# Antibody substitutions against a Heteroscleromorpha PB1 domain-containing protein

The target was a PB1 domain-containing protein from Heteroscleromorpha.

Target sequence (residues written without a prefix): MSLIVKASLYGNWGRPEPLETRRFSIDQEVATSFTYLTQKLAQVFSNLEADKIIVTYADADGDKVTISTDDELTEALSQFDGTIFRIAIKSKLIANYYA

Starting Fv (heavy chain H: and light chain L:, each numbered sequentially): VH: QVQLQQPGSELVRPGASVKLSCKASGYTDKFAVFHWVKQRPGQGLEWIGNIIRFRGRTNYNEKFKRKATLTVDTSSNTAYMELSSLTSEDSAVYFCTVIHKNYWGQGTSVTVSS VL: DVVMTQTPLSLPVSLGDQASISCRSSQSLVDDDGDNLLHWYLQKPGQSPKLLIYKASNRASGVPDRFSGSGSGTDFTLKISRVEAEDLGVYFCSQVLKLPYTFGGGTKLEIK

The two are predicted to dock like this:
């Protein structure tokens, strides 16, 4: 069984549209591993480093919520509507560079 | 072949509770979401709520929040809805469904009669 | 809650007629992908709803091409180009964009 993920990569220049959007699948048995998710994202998106990826999702209230641990990923999946798991991602390298 | 198996009918007394079952076979998605829909005779459809199989989180229509309680048993792959404090307004057909996969049970007809 | 207003309530037809059913929502049904999260169902007596059209315009598997859906945003239409006896029953639109999911009041397609 597969979890379908739709990830949208955003830049740090205030642009509202994503730079790139990709759809991929994750084995459900590893779906709660944050390390696996970031490694997969680094494989799917060029020029990303797994440990430098910032992941967010929109919760039921529409708030952007950060995922950085297995527990936070598990929480996001516990609210997921069973269709496509939608996340927004950014690179820490660009965000931290101008902080 | 996917089936959502619901009992055909339940006859219950006012003030009692009833627990309706929806057994899924051929569909074992870890992140399955089971929805419940009410239909009174000759009337439209009302969404009651859903339950996410993964960790059992629920969302309720506010109208039904004090009427319905949704649970899921992952070992038997069965979703449940308990209706409490039954009145004649609760007499209806209740469908379980995995809406986004278009799987529908055949519905349970609940009759509340003194 | 998103209110779904469906017209007409009853639609008497002769076999072979074209039928048209309207569904309007109180809010836009367009999601972040640009999809209209509006479905059409047919329900026959004693049966569960059967999906006909998903995301406003896509026919479900096994649905004849005489059924078509159109519209976007808040206004949606289901058309049946030539009604057959198997098409009789009650048609519902449903929005699946926002909880609680809501349904139109239904349109009974019946013989004159």
């Amino acid at each position: 069984m597969s979890l379908i993920v739709k990830a949208s990569l955003y830049g740090n220049w205030g642009r509202p549209e994503p730079l790139e959007t990709r759809r991929f699948s994750i084995d459900q048995e590893v779906a709660t591993s944050f390390t696996y998710l970031t490694q997969k994202l680094a494989q799917v998106f060029s020029n990303l480093e797994a440990d430098k990826i910032i992941v967010t999702y929109a919760d039921a209230d529409g708030d952007k919520v950060t995922i950085s641990t297995d527990d936070e990923l598990t929480e996001a999946l516990s609210q997921f509507d069973g269709t496509i798991f939608r996340i927004a991602i950014k690179s820490k390298l660009i965000a931290n560079y101008y902080a | 072949q996917v089936q959502l198996q619901q009992p055909g009918s339940e006859l219950v007394r006012p003030g009692a509770s009833v627990k309706l079952s929806c057994k899924a076979s051929g569909y074992t998605d870890k992140f399955a979401v089971f929805h419940w829909v009410k239909q009174r005779p000759g009337q439209g459809l009302e969404w009651i709520g859903n339950i996410i199989r993964f960790r059992g989180r629920t969302n309720y229509n506010e109208k039904f929040k004090r009427k319905a309680t949704l649970t899921v048993d992952t070992s038997s792959n069965t979703a449940y809805m308990e209706l409490s404090s039954l009145t004649s307004e609760d007499s209806a057909v209740y469908f379980c469904t995995v809406i986004h996969k278009n799987y529908w049970g055949q519905g349970t007809s609940v009759t509340v009669s003194s | 809650d998103v209110v779904m207003t469906q017209t007409p309530l009853s639609l008497p037809v002769s076999l072979g007629d074209q039928a048209s059913i309207s569904c309007r929502s109180s809010q836009s049904l367009v999601d972040d992908d640009g999809d209209n999260l509006l479905h059409w169902y047919l329900q026959k007596p004693g049966q569960s709803p059967k999906l006909l059209i998903y995301k406003a315009s896509n026919r479900a598997s096994g649905v004849p091409d005489r059924f078509s859906g159109s519209g976007s945003g808040t206004d949606f239409t289901l058309k049946i180009s030539r009604v057959e006896a198997e098409d009789l029953g009650v048609y519902f639109c449903s929005q699946v964009l926002k909880l609680p999911y809501t349904f139109g009041g239904g349109t009974k397609l019946e013989i004159k």

All structures and binding effects here were computed, not measured, and could be mistaken.

## H:R57→M

In the starting design, the first baseline, H:R57 of CDR-H2 formed a salt bridge with E75 and lay against S78 and Q79 on the target's helix. With methionine there, the candidate was predicted to bind much more weakly. It had no reliable pose, probably because a neutral side chain could not pair with E75.

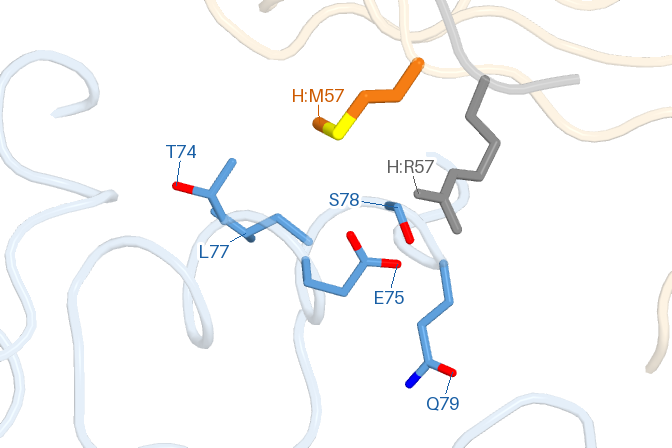
H:R57→M near E75, S78 and Q79, with the old side chain gray, the new one orange and target residues blue. Only one of the repeated predictions is pictured each time, with dashes for its possible hydrogen bonds; a bond that most other predictions lack is treated as absent in the text.

## H:D29→W, H:F31→L and H:I52→T

In CDR-H1, H:D29 touched M1 and hydrogen-bonded to Q28, while H:F31 nestled among Q28, A31, L77 and F80. H:I52 of CDR-H2 met Q79. Together, the substitutions were expected to hurt badly. The placement became uncertain, and no single change could be blamed.

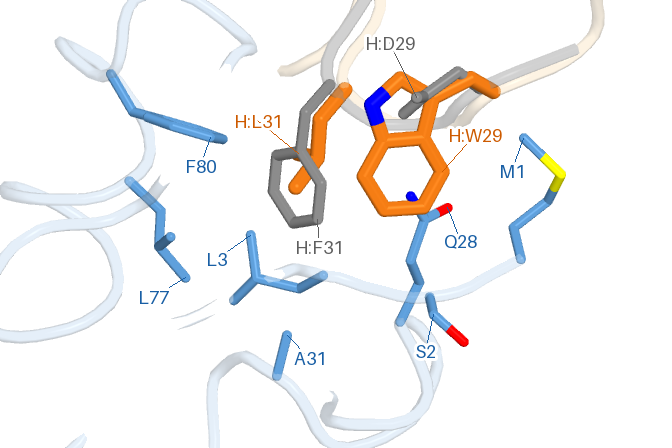
H:F31→L and H:D29→W overlaid on the baseline pose near M1, Q28, L77 and F80.

## H:H100→Y

H:H100 in CDR-H3 rested against the target's loop residue T83. Tyrosine was computed to be strongly unfavorable. No clear binding mode emerged; the larger ring may have crowded that loop.

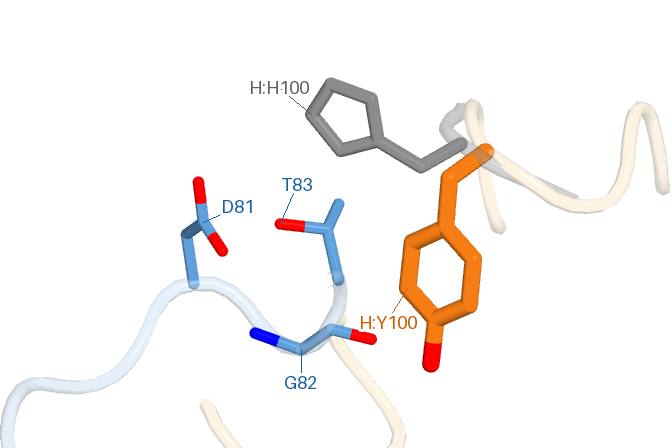
H:H100→Y overlaid on the baseline pose beside D81, G82 and T83.

## H:T28→F, H:V33→E and H:F54→L

H:T28 grazed M1, H:V33 lay against D81, and H:F54 in CDR-H2 covered T32, T74, L77 and S78. This candidate was expected to be a far weaker binder. Its pose was unresolved. Glutamate beside the acidic D81 was a plausible liability, though it was not tested alone.

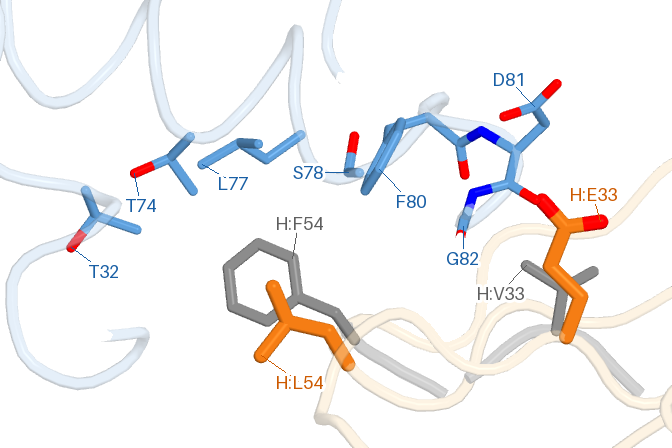
H:F54→L and H:V33→E overlaid on the baseline pose near T74, L77, S78 and D81.

## H:F54→Q

Glutamine replaced the ring that covered T32, T74, L77 and S78. The substitution was expected to hurt considerably. The model found no dependable pose, suggesting that a polar amide was a poor cover for the surface around L77.

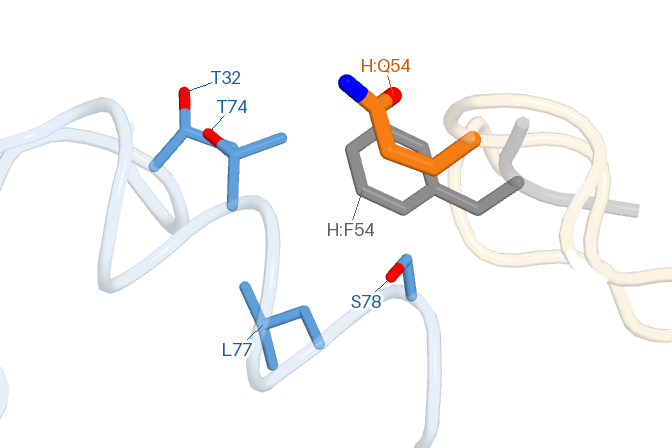
H:F54→Q beside T32, T74, L77 and S78.

## H:I52→N, H:F54→L and H:H100→R

These substitutions altered the residues meeting Q79, the patch around L77, and T83, respectively. Much weaker binding was predicted. Without a trustworthy structure, their effects could not be separated.

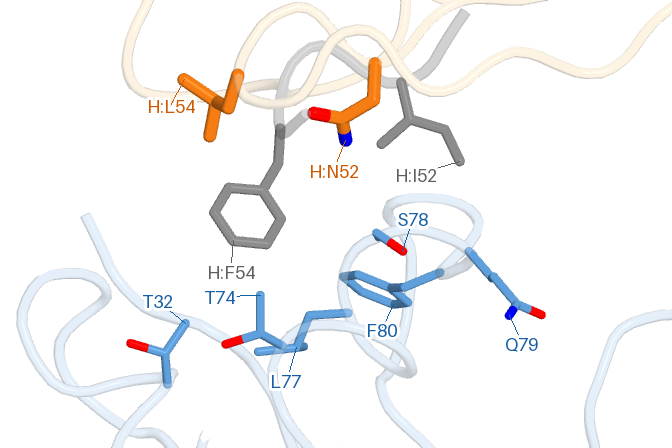
H:F54→L and H:I52→N overlaid on the baseline pose near T74, L77, S78 and Q79.

## H:F31→V

The H:F31 ring reached Q28, A31, L77 and F80. Valine was computed to be highly unfavorable. The candidate did not dock convincingly, probably because a short, branched side chain left this largely hydrophobic site underfilled.

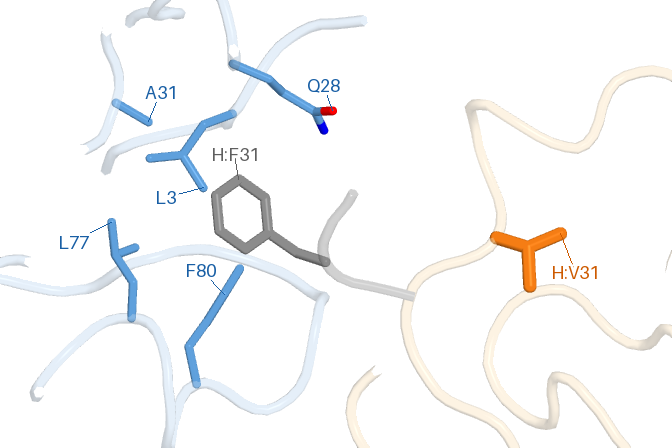
H:F31→V overlaid on the baseline pose among L3, Q28, A31, L77 and F80.

## L:D31→S

L:D31 in CDR-L1 only brushed R86, on a target strand. Serine was expected to make a much weaker binder. No reliable pose remained. Lost attraction to the arginine may have contributed, but so faint a contact did not explain the size of the effect.

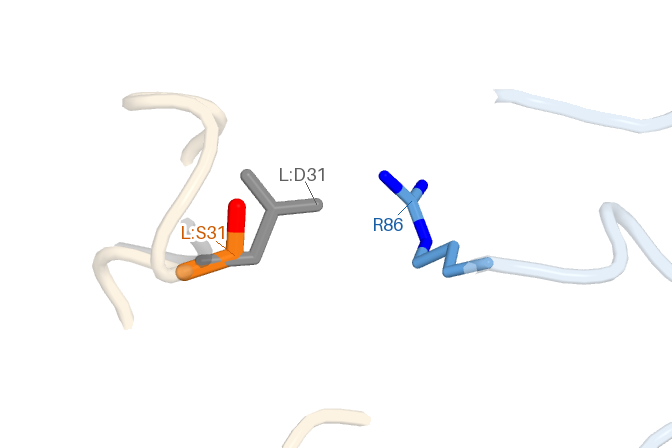
L:D31→S overlaid on the baseline pose near R86.

## H:T28→V

H:T28 in CDR-H1 made only glancing contact with M1. Exchanging its hydroxyl for a methyl group was expected to hurt severely. The complex was poorly defined, and the contacts offered no explanation.

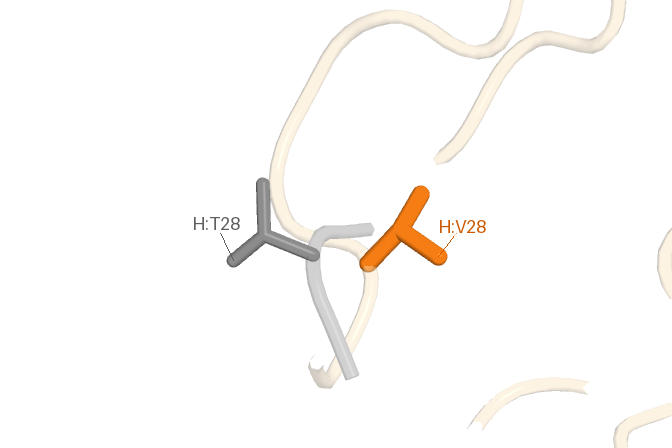
H:T28→V overlaid on the baseline pose, with no target residue close enough to draw.

## H:D29→F

H:D29 lay against M1 and hydrogen-bonded to Q28. With phenylalanine, the candidate was predicted to bind more tightly and became the baseline. The ring spread across M1, S2, L3 and Q28, and H:V33 gained contact with G82. Covering the target's partly hydrophobic N-terminus apparently outweighed losing the hydrogen bond.

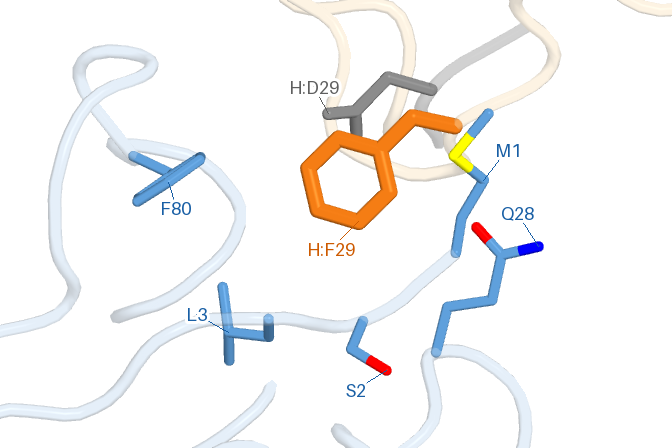
H:D29→F beside M1, S2, L3, Q28 and F80.

## L:D33→W

L:D33 in CDR-L1 formed salt bridges with K6 and R86. On this baseline, tryptophan was computed to be strongly unfavorable. The indole lay against R86, which in this setting seemingly did not make up for the lost charge pairs.

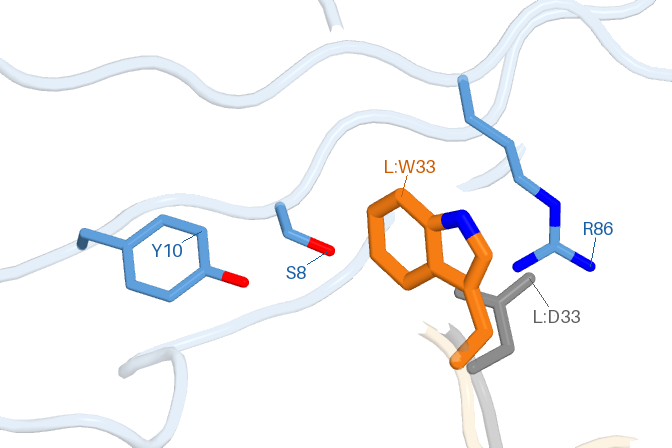
L:D33→W near S8, Y10 and R86, with the old binder overlaid on the new pose.

## H:F29→L

H:F29 spanned M1, S2, L3 and Q28. The leucine candidate was expected to be a far weaker binder. Leucine kept M1 and Q28 but missed S2 and L3, and H:K30 no longer packed against Q28. Hydrophobicity alone seemed insufficient without the ring's reach.

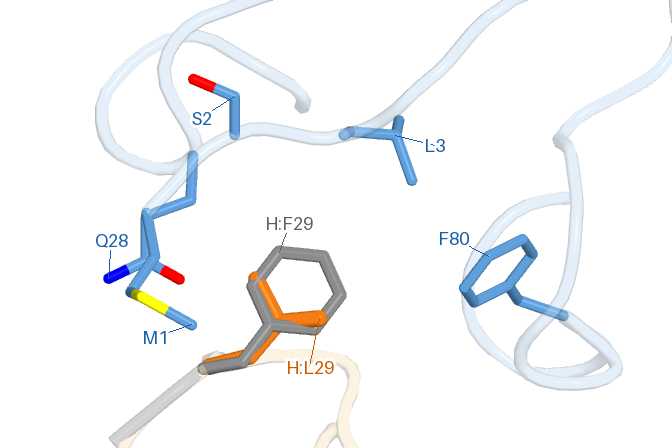
H:F29→L beside M1, S2, L3, Q28 and F80.

## H:F29→L, H:I52→L and L:D33→K

The original residues met the N-terminal patch, Q79, and the basic pair K6 and R86, respectively. The combination was predicted to bind much more weakly. Its pose was uncertain. H:F29→L had already been costly alone, and lysine may have added repulsion from K6 and R86.

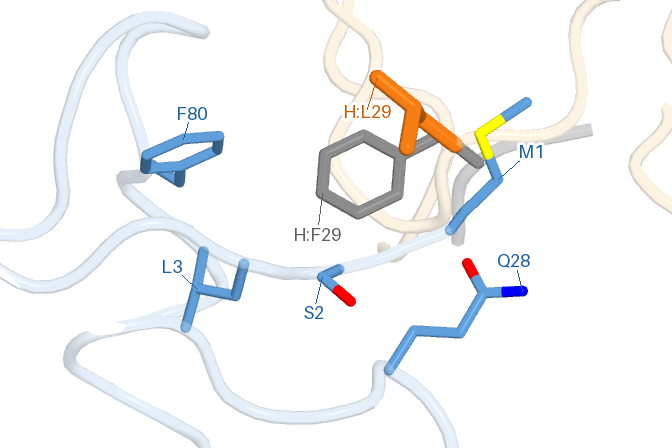
H:F29→L overlaid on the baseline pose near M1, S2, L3 and Q28.

## H:Y27→H, H:F31→M and H:I52→V

H:Y27 in CDR-H1 touched M1, H:F31 sat among Q28, A31, L77 and F80, and H:I52 met Q79. These substitutions were expected to hurt greatly. No convincing arrangement emerged. Weaker aromatic packing by CDR-H1 was a possible cause, but none of the changes was isolated.

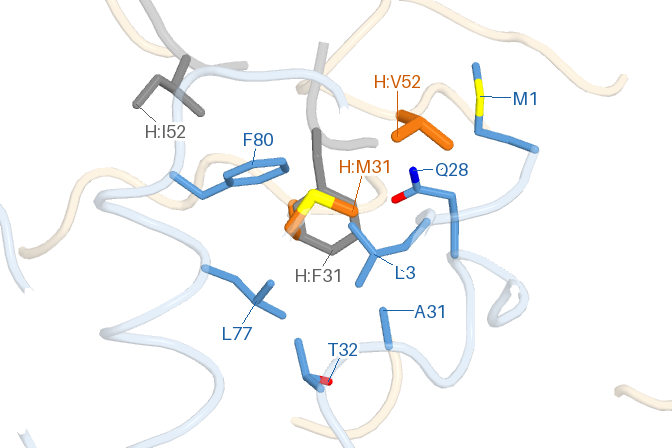
H:F31→M and H:I52→V near Q28, A31, L77 and F80.

## H:F31→V, H:I52→V and H:R55→G

Besides shortening the residues facing the L77 site and Q79, this candidate removed the H:R55 side chain, which lay along T74 and S78. It was computed to be very unfavorable. The binder could not be placed reliably, as with H:F31→V alone, so little could be learned about the other changes.

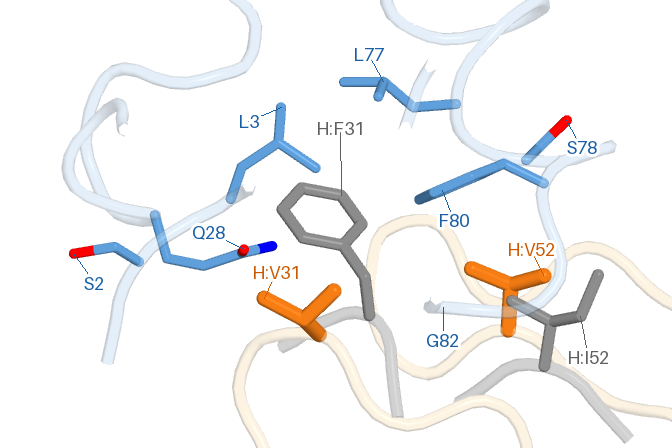
H:F31→V and H:I52→V near Q28, L77, S78 and F80.

## H:I52→A

H:I52 rested against Q79 on the target's helix. Trimming it to alanine was expected to help, and the candidate became the baseline. Alanine made no persistent target contact, so the contacts did not explain the gain. Less bulk may have let CDR-H2 settle more comfortably against the helix.

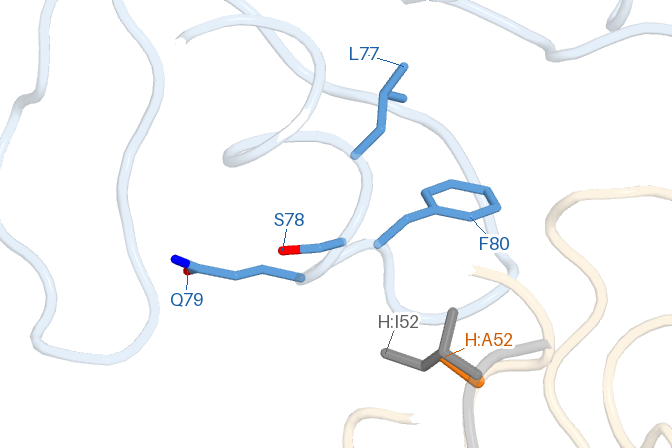
H:I52→A near L77, S78, Q79 and F80.

## H:T28→N, H:F54→L and L:D33→W

In this baseline, H:T28 grazed Q28, H:F54 covered T74, L77 and S78, and L:D33 formed salt bridges with K6 and R86. The candidate was predicted to bind more tightly, and all three substitutions were carried forward.

H:N28 made a backbone hydrogen bond with Q28, H:L54 kept the helix contacts, and L:W33 lay against R86. Elsewhere, H:F31 gained L3 and T32 but left F80, and H:H35 hydrogen-bonded to D81. H:V33 lost contact with G82, as did H:H100 with T83.

These shifts suggested that the interface had reseated, and no substitution could take sole credit. Since L:D33→W had been unfavorable alone on an earlier baseline, its effect either depended on context or was outweighed here.

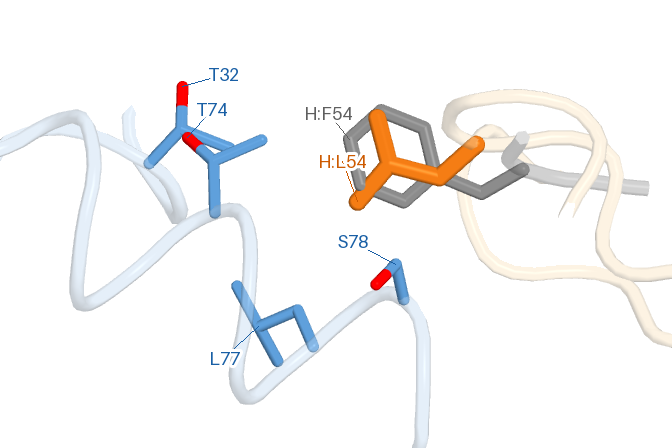
H:F54→L beside T32, T74, L77 and S78.

## H:R55→E, H:R57→Q and L:W33→D

H:R55 now formed salt bridges with D71 and E75, H:R57 paired with E75, and L:W33 leaned on R86. The candidate was expected to be a much weaker binder. It had no dependable pose. Removing both positive charges and placing an acid opposite the acidic helix was the likeliest cause, although the light-chain reversion was not assessed separately.

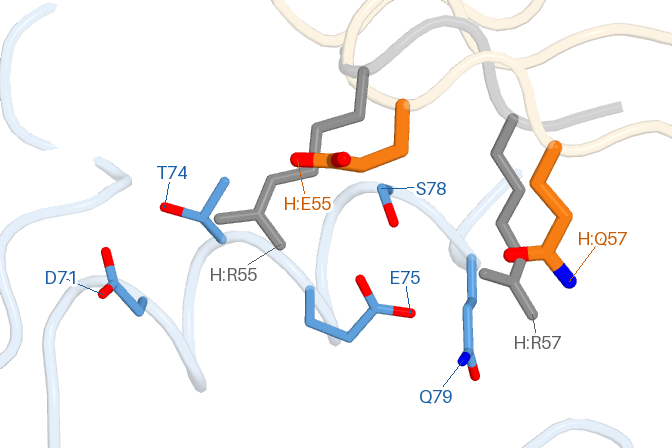
H:R55→E and H:R57→Q facing D71, E75, S78 and Q79.

## The final design and what the target favored

The best design carried H:T28→N, H:D29→F, H:I52→A, H:F54→L and L:D33→W. It was predicted to bind far more tightly than the start, with a confidently modelled interface.

Final sequence: VH: QVQLQQPGSELVRPGASVKLSCKASGYNFKFAVFHWVKQRPGQGLEWIGNIARLRGRTNYNEKFKRKATLTVDTSSNTAYMELSSLTSEDSAVYFCTVIHKNYWGQGTSVTVSS VL: DVVMTQTPLSLPVSLGDQASISCRSSQSLVDDWGDNLLHWYLQKPGQSPKLLIYKASNRASGVPDRFSGSGSGTDFTLKISRVEAEDLGVYFCSQVLKLPYTFGGGTKLEIK

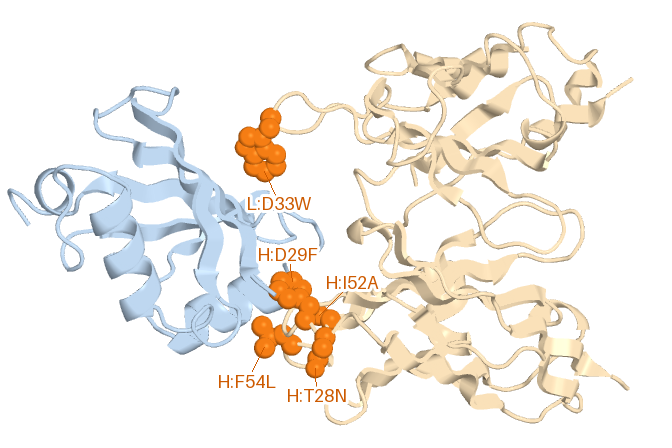
The final complex, with the target pale blue, the binder pale orange and side chains that differ from the start shown as orange spheres.

The predictions favored aromatic rings in CDR-H1: H:F29 across M1, S2 and L3, and H:F31 in the site around A31 and L77. Backbone hydrogen bonds tied H:N28 and H:K30 to Q28.

Along the helix, they favored positive charge at H:R55 and H:R57 opposite D71 and E75, a small alanine at H:52, and a hydrophobic phenylalanine or leucine at H:54. The D81 loop accepted hydrogen bonds from H:H35, H:N50 and H:H100. Near R86, they favored keeping L:D31, while tryptophan at L:33 was supported only in combination.

The predictions argued against smaller aliphatic residues in place of H:F29 or H:F31, glutamine at H:54, loss of the charge at H:57, tyrosine at H:100 and valine at H:28. Less directly, they also discouraged acids facing D71, E75 or D81.